# Nanobody edits on a bacterial transcriptional repressor

The target is a transcriptional repressor from bacteria, a protein that binds DNA and turns genes down.

Target sequence: MENIEEKLVNLGYKLTKPRVKVLRFLRKTSSTPYSAQDIFKKIQGVDLASVYRVLALFNDLEIANEEFFGKEKKYCLATNPHHHVVCRRCGKTKMVECDHDYGNKFQNFSDIRHQLILTGICNKCK

The site lies near the start of the chain. One helix offers acidic E5 and E6 beside greasy V9. A loop from G12 to T16 leads into a second helix, where basic K17, R19 and R24 surround greasy V20. A binder here meets both charges and a small oily surface.

The binder is a nanobody, which reaches its target mainly through three loops, CDR1, CDR2 and CDR3. Residues are numbered straight along each chain.

Starting binder: QVQLQESGGGLVQAGGSLRLSCAASGSTSSIFQMGWYRQAPGKEREQVAGIFDDGYTYYADSVKGRFTISRDNDTVYLQMNSLKPEDTAVYYCAADLDEGGDRPSDFDYWGQGTQVTVSS

The predicted pose of the binder on its target:
Amino acid sequence: MENIEEKLVNLGYKLTKPRVKVLRFLRKTSSTPYSAQDIFKKIQGVDLASVYRVLALFNDLEIANEEFFGKEKKYCLATNPHHHVVCRRCGKTKMVECDHDYGNKFQNFSDIRHQLILTGICNKCK
Amino acid sequence: QVQLQESGGGLVQAGGSLRLSCAASGSTSSIFQMGWYRQAPGKEREQVAGIFDDGYTYYADSVKGRFTISRDNDTVYLQMNSLKPEDTAVYYCAADLDEGGDRPSDFDYWGQGTQVTVSS
């Protein structure tokens, strides 16, 4: 497992309080996705605008995955390629491993990324 | 208010060792991280190492394996082994507080710096 703090330092980014607090939260919550507002509510000493800026940076650096759950952006730590399945009734979310690779299939495009949200009904909501 | 005082700099031969100290004073109970930066002449200040309030440490690739950061109460140390001429710089101690401002490019408090010179 790569040390993300050292990755940031080696790329020339200072480990400022907003960056460290958001990173610690994402690491603690594993692959569970959270919105910027949820993250803001759960950490202290960092304003909401800073949370957005840090998450944008982390997504650009592939430290965090940005996923759309409807119209809402949610974030999780970018450990292994993965996606989520969400219960349409209660919002229960589980990680699903990604086995898709589109990175080399298109000429004239680079840095290809994909997003996949599966929806269904969990056993408790049947 | 936090004040930081560095010490331990000096002149050393390549391959040698130095130990830097940074004593924090004032309202230190809310310090959530401390770290070391360095600035060589004509270059930008760069992060060297840091330590969080829970003891987790991190290092720049250029010093990893050679430098060790540690903390004893309000004093942070940087043990520098296998020094190279490229390590020549002014070394600065820095600290962030748990309740401080939001400044992504700077720490809340800085020391005055201590010179480290490594001769070949």

In the starting pose, the binder's F32 (CDR1) rests on the target's K17 and V20, D53 and D54 (CDR2) pair with R24, and K64 (framework) pairs with E6. CDR3 lies along K14 and K17.

No binding was measured for this document: structures and outcomes alike are computed. Each round compares its edits with the parent, the best design so far.

## L97T

Q: Binder residue L97, in CDR3, makes a backbone H-bond to the target's K17. What does L97T do?

A: It scores above the parent in the predictions and becomes the new parent. T97 keeps the backbone bond. Nearby, D96 now packs against K17, D102 against D47, and P104 gains a backbone H-bond to T16, while S105 loses its own to K14. The contacts show a rearranged loop but no clear cause for the gain.

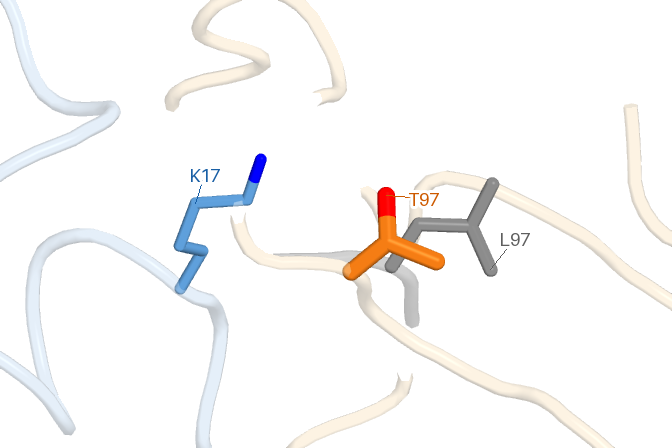
Close-up of L97T with the target's K17; the old side chain is gray, the new one orange and the target's residues blue. In every panel, a dashed line is a polar contact in that particular model; only those that persist from model to model count as bonds in the text.

## D102P and F107P

Q: In CDR3, D102 sits near the target's D47, a like charge, yet its side chain H-bonds to D47's backbone and to S50. F107 only grazes L15. What happens when both become proline?

A: The pair is a far poorer predicted binder, and the parent stays. The model finds no pose it trusts, so there are no new contacts to read. Proline lacks aspartate's acidic group and stiffens the backbone, which may be the trouble, but the two edits can't be separated.

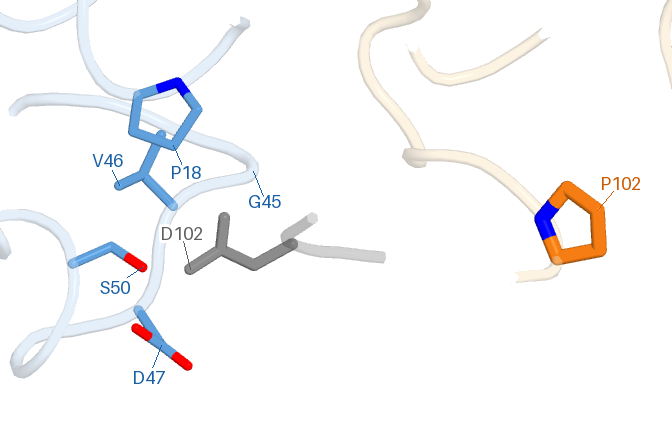
Close-up of D102P, laid onto the earlier design's pose, with the target's P18, G45, V46, D47 and S50.

## Q33W

Q: Q33, in CDR1, uses its side chain to H-bond to the backbone of the target's L15. How does Q33W fare?

A: This edit is expected to hurt, so the parent is kept. W33 holds no lasting contact with the target, and the binder adopts a different pose. Tryptophan is much bulkier than glutamine and probably doesn't fit in the same space.

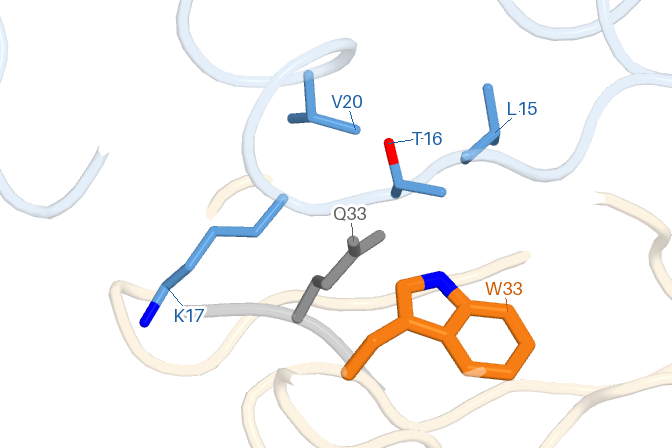
Close-up of Q33W with the target's L15, T16, K17 and V20.

## Y58L and D102L

Q: Y58, in CDR2, packs against the target's E5, E6, V9 and L15. D102 still has its side-chain bonds to S50 and D47's backbone. What if both become leucine?

A: The double edit scores far below the parent, which remains in place. Again no reliable pose emerges. Leucine is greasy but has neither tyrosine's ring and hydroxyl nor aspartate's charge, and either loss could matter. The round can't say which does.

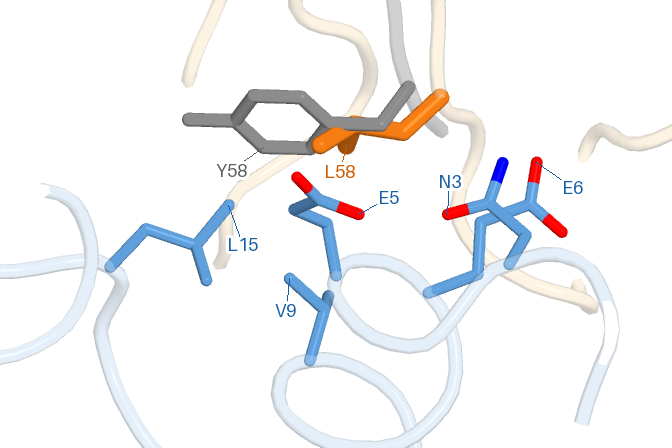
Close-up of Y58L with the target's N3, E5, E6, V9 and L15.

## Q33N

Q: Q33 still H-bonds to L15's backbone. What does the shorter amide in Q33N do?

A: It makes almost no predicted difference, and the parent is unchanged. N33 loses the bond and makes only slight contact with L15 and V20. The shorter side chain probably can't reach as well, but that bond seems to count for little.

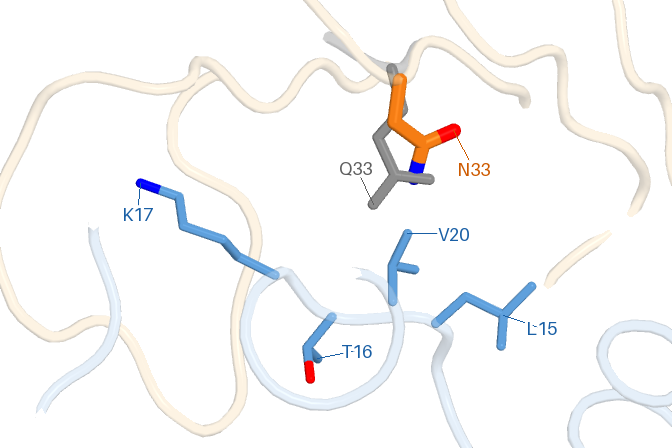
Close-up of Q33N with the target's L15, T16, K17 and V20.

## D96W and F107V

Q: In CDR3, D96 packs against the target's K17, and F107 lightly meets L15. What do D96W and F107V do together?

A: Together they make a poorer predicted binder than the parent, which stays. W96 has only a faint contact with L15, and V107 has none that lasts. D102 loses its bond to S50, and P104 its backbone bond to T16. Replacing an acid beside a lysine with a large neutral ring may contribute, though F107V could share the blame.

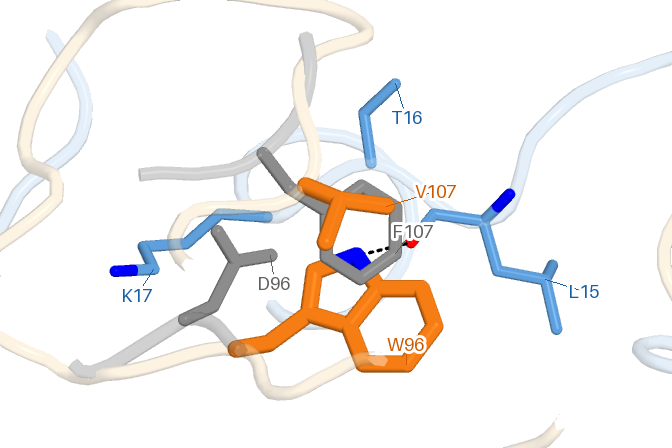
Close-up of D96W and F107V with the target's L15, T16 and K17.

## S105P

Q: S105, in CDR3, has marginal contact with the target's K14 and T16. What follows from S105P?

A: The edit is expected to hurt, and the parent stands. P105 has no steady contact, and its neighbors lose theirs: F32 with K21, D96 with K17, and P104's backbone with T16. Proline's rigidity may disturb the loop more than the lost serine contact does.

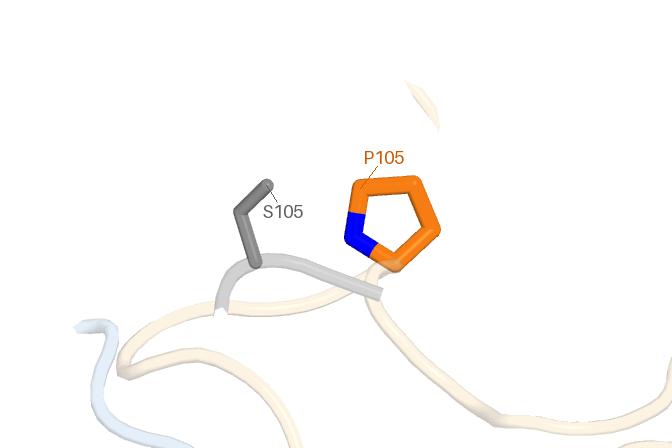
Close-up of S105P, with the old binder laid onto the new pose; no target residue is close enough to be drawn.

## D98G

Q: D98, in CDR3, forms a salt bridge with the target's K21. What does D98G do?

A: It is a better predicted binder and becomes the parent, even though that salt bridge goes. The pose shifts: D96 now pairs with K14, G101 makes a backbone H-bond to K14, and F52 packs against L15 while leaving E5 and R24. Glycine is small and flexible, which may let the loop settle into these contacts.

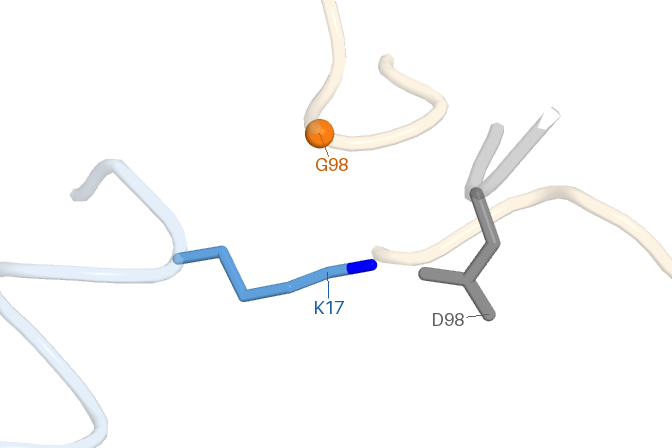
Close-up of D98G, with the old binder laid onto the new pose, and the target's K17.

## G101L

Q: G101, in CDR3, now makes a backbone H-bond to the target's K14. How does G101L compare?

A: It falls far below the parent in predicted rank, so glycine stays. L101 loses the backbone bond and has only a glancing contact with T16, while Q47 gains packing on V9. The added bulk probably keeps the loop from its earlier position.

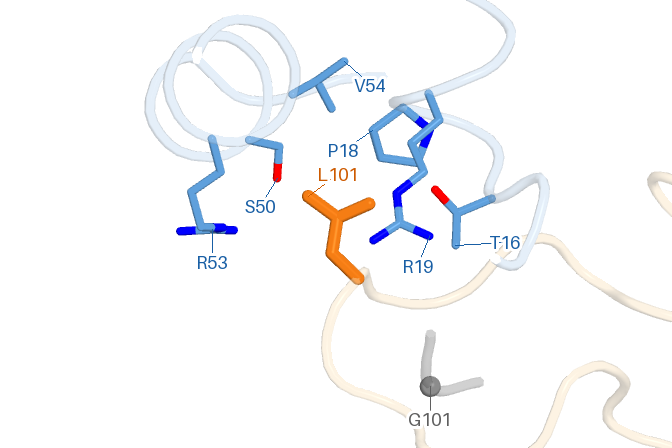
Close-up of G101L, with the old binder laid onto the new pose, and the target's T16, P18, R19, S50, R53 and V54.

## D106Y

Q: D106, near the end of CDR3, makes a backbone H-bond to the target's K14. What does D106Y do?

A: A large predicted loss follows, and the parent is retained. The model can't place this variant with confidence. Tyrosine is bulkier and lacks the negative charge that suits a site near lysine, so either change may be to blame.

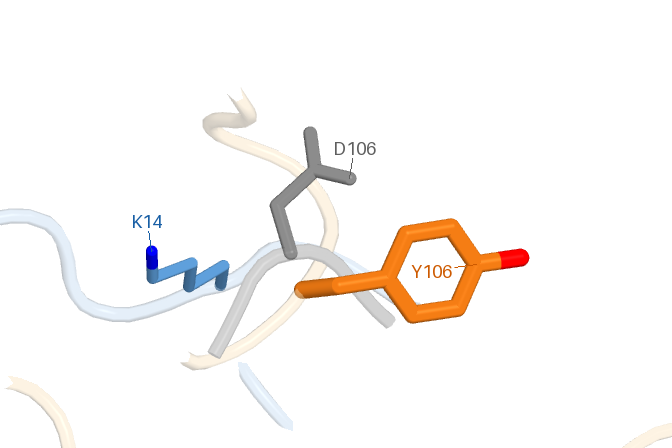
Close-up of D106Y, laid onto the earlier design's pose, with the target's K14.

## F52L

Q: F52, in CDR2, packs against the target's L15 and V20. What does F52L do?

A: The edit is expected to help, and it is carried forward. L52 keeps both greasy contacts. Around it, D53 pairs with R24, Y56 packs on N3, and T57 gains a backbone H-bond to N3. A smaller but still greasy side chain seems to suit this spot, perhaps by giving its neighbors room.

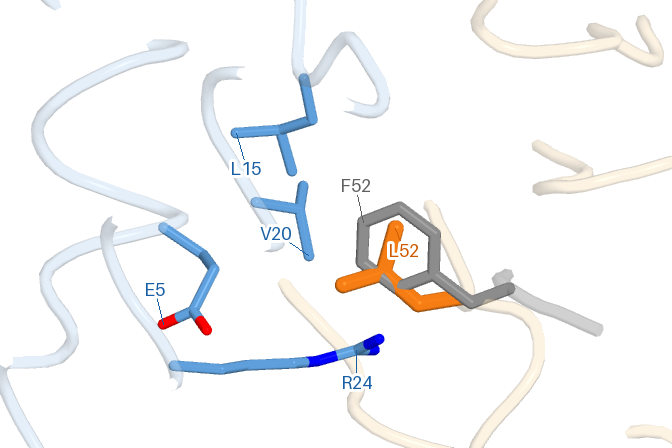
Close-up of F52L with the target's E5, L15, V20 and R24.

## Q33T

Q: Q33 again bonds through its side chain to L15's backbone. What does Q33T do?

A: The prediction hardly moves, and the parent keeps glutamine. T33 merely brushes L15, and F107 no longer packs on K14. As with asparagine, a small polar residue seems tolerated here even without the bond.

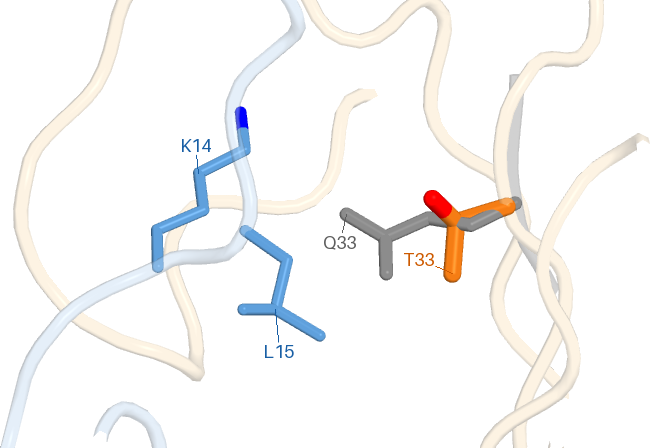
Close-up of Q33T with the target's K14 and L15.

## E99D

Q: E99, in CDR3, forms a salt bridge with the target's K17. What does E99D, one carbon shorter, do?

A: It ranks level with the parent, which is kept. D99 has no lasting contact, probably because the acid no longer reaches the lysine. This salt bridge appears to add little to the predicted binding.

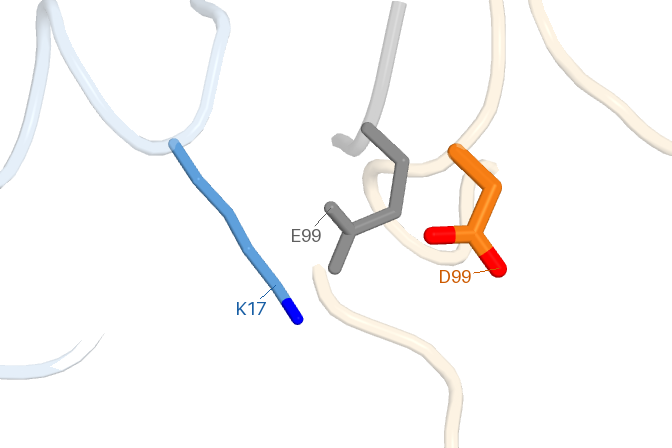
Close-up of E99D with the target's K17.

## F32Q

Q: F32, in CDR1, packs against the target's K17 and V20. What does F32Q do?

A: The variant scores below the parent, so phenylalanine stays. Q32 finds no stable contact and the pose shifts. D53 swaps R24 for K17, while Y56 leaves N3 and packs on V20 and R24. A polar amide is likely a poor replacement for a greasy ring beside V20.

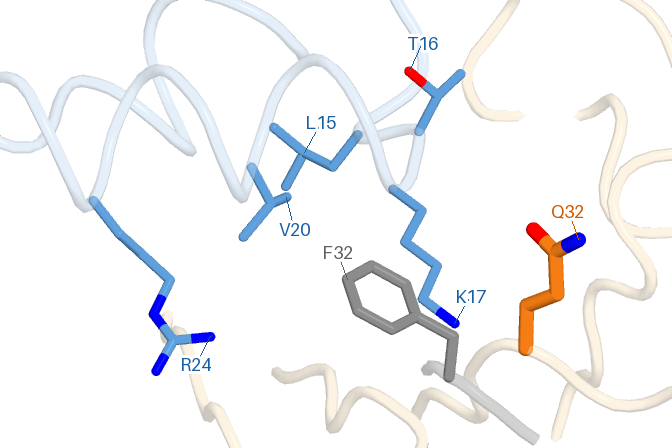
Close-up of F32Q with the target's L15, T16, K17, V20 and R24.

## F32Y

Q: F32 still covers K17 and V20. What if the ring stays but gains a hydroxyl, as in F32Y?

A: This too is a poorer predicted binder, and the parent holds. Y32 gains a side-chain H-bond to L15's backbone and packs on T16 and K17, but its packing on V20 is gone, as is T57's backbone bond to N3. Losing the greasy contact with V20 may cost more than the new bond returns.

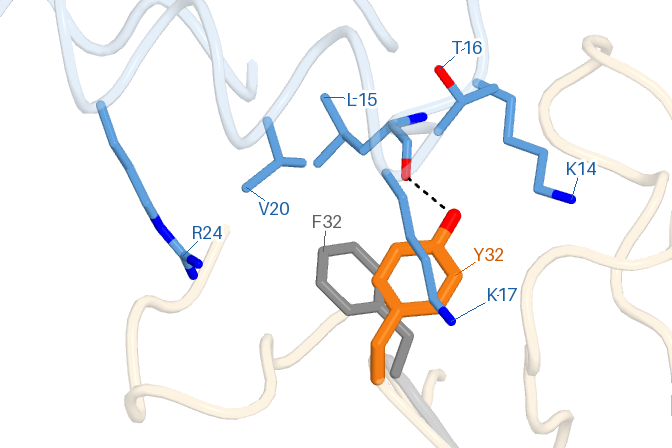
Close-up of F32Y with the target's K14, L15, T16, K17, V20 and R24.

## P104V and F107M

Q: In CDR3, P104 packs against the target's V9, G12 and Y13, and F107 against K14. What do P104V and F107M do together?

A: The pair scores above the parent, and both edits are carried forward. V104 forms a backbone-to-backbone H-bond with G12, and R103 H-bonds to G12's backbone through its side chain. M107 has little contact with K14, and D53's bridge to R24 and T57's bond to N3 disappear. Valine's backbone can H-bond in ways proline's can't, a likely help, but M107's share is unknown.

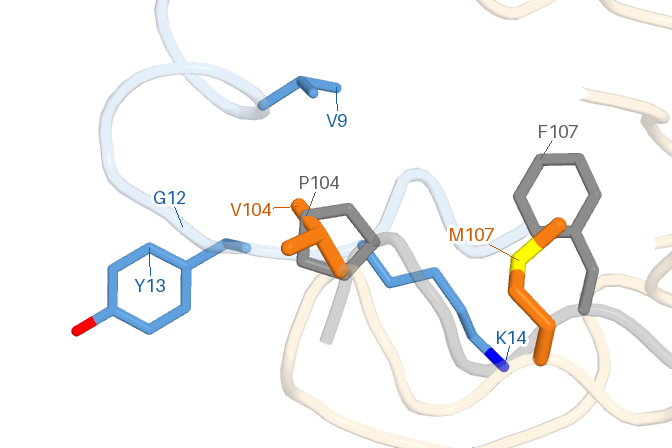
Close-up of P104V and F107M with the target's V9, G12, Y13 and K14.

## T97L

Q: T97, in CDR3, lies at the edge of contact with the target's K17. What does T97L, a return to the original leucine, do now?

A: There is no real predicted change, and the parent keeps threonine. L97 is just as marginal. F32 adds packing on T16, and Y56 exchanges its bond to E5 for one to E6's backbone. The preference for threonine seen earlier seems to depend on the surrounding loop.

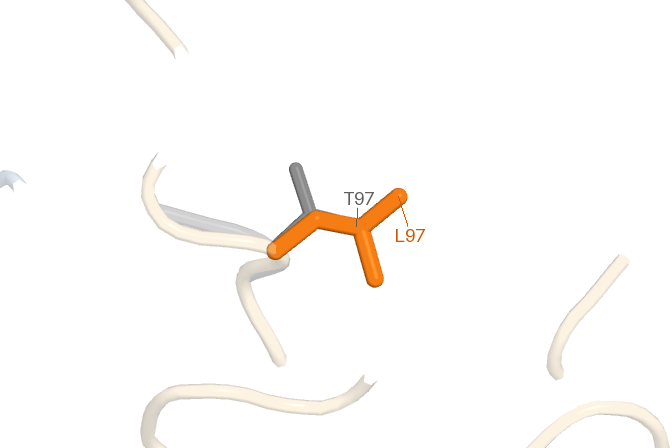
Close-up of T97L; no target residue is close enough to be drawn.

## The final design

The overall best is the parent carrying L97T, D98G, F52L, P104V and F107M. It is predicted to be a far better binder than the start, with a confident modelled interface.

Final binder: QVQLQESGGGLVQAGGSLRLSCAASGSTSSIFQMGWYRQAPGKEREQVAGILDDGYTYYADSVKGRFTISRDNDTVYLQMNSLKPEDTAVYYCAADTGEGGDRVSDMDYWGQGTQVTVSS

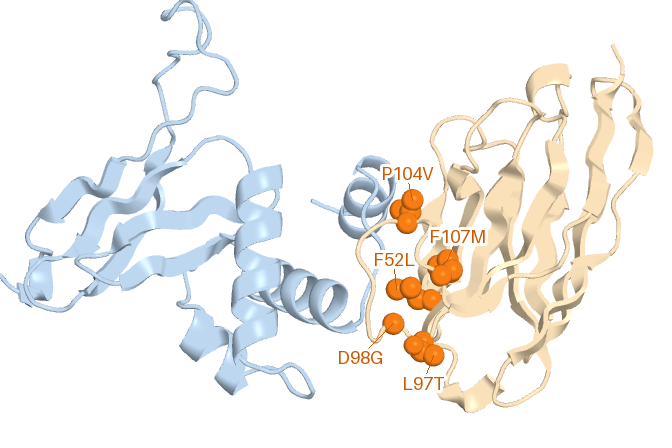
The whole final complex, with the target pale blue, the binder pale orange and the side chains that differ from the start as orange spheres.

## What this target wants from a binder

The predictions favor greasy side chains over the target's L15 and V20: phenylalanine at binder position 32, where glutamine and tyrosine both score lower, and leucine at 52. Position 33 tolerates small polar residues but not tryptophan.

CDR3 does best with glycine at 98 and 101, and with backbone bonds to G12, K14 and K17. Valine at 104 fits that pattern, though it arrived together with M107. Acids suit the basic patch: in the final model D96 pairs with K14, D102 with R19 and E99 with K17. Yet not every salt bridge pays, since losing those of D98 and E99 does no predicted harm.

On the acidic side, K64 pairs with E6, and Y56 and Y58 lie along E5, E6 and V9. These look useful, but only Y58 was changed, and never alone.

What to avoid is bulk at 33 and 101, proline at 105 and tyrosine at 106. Replacing D102 also looks risky, although both attempts carried a second edit.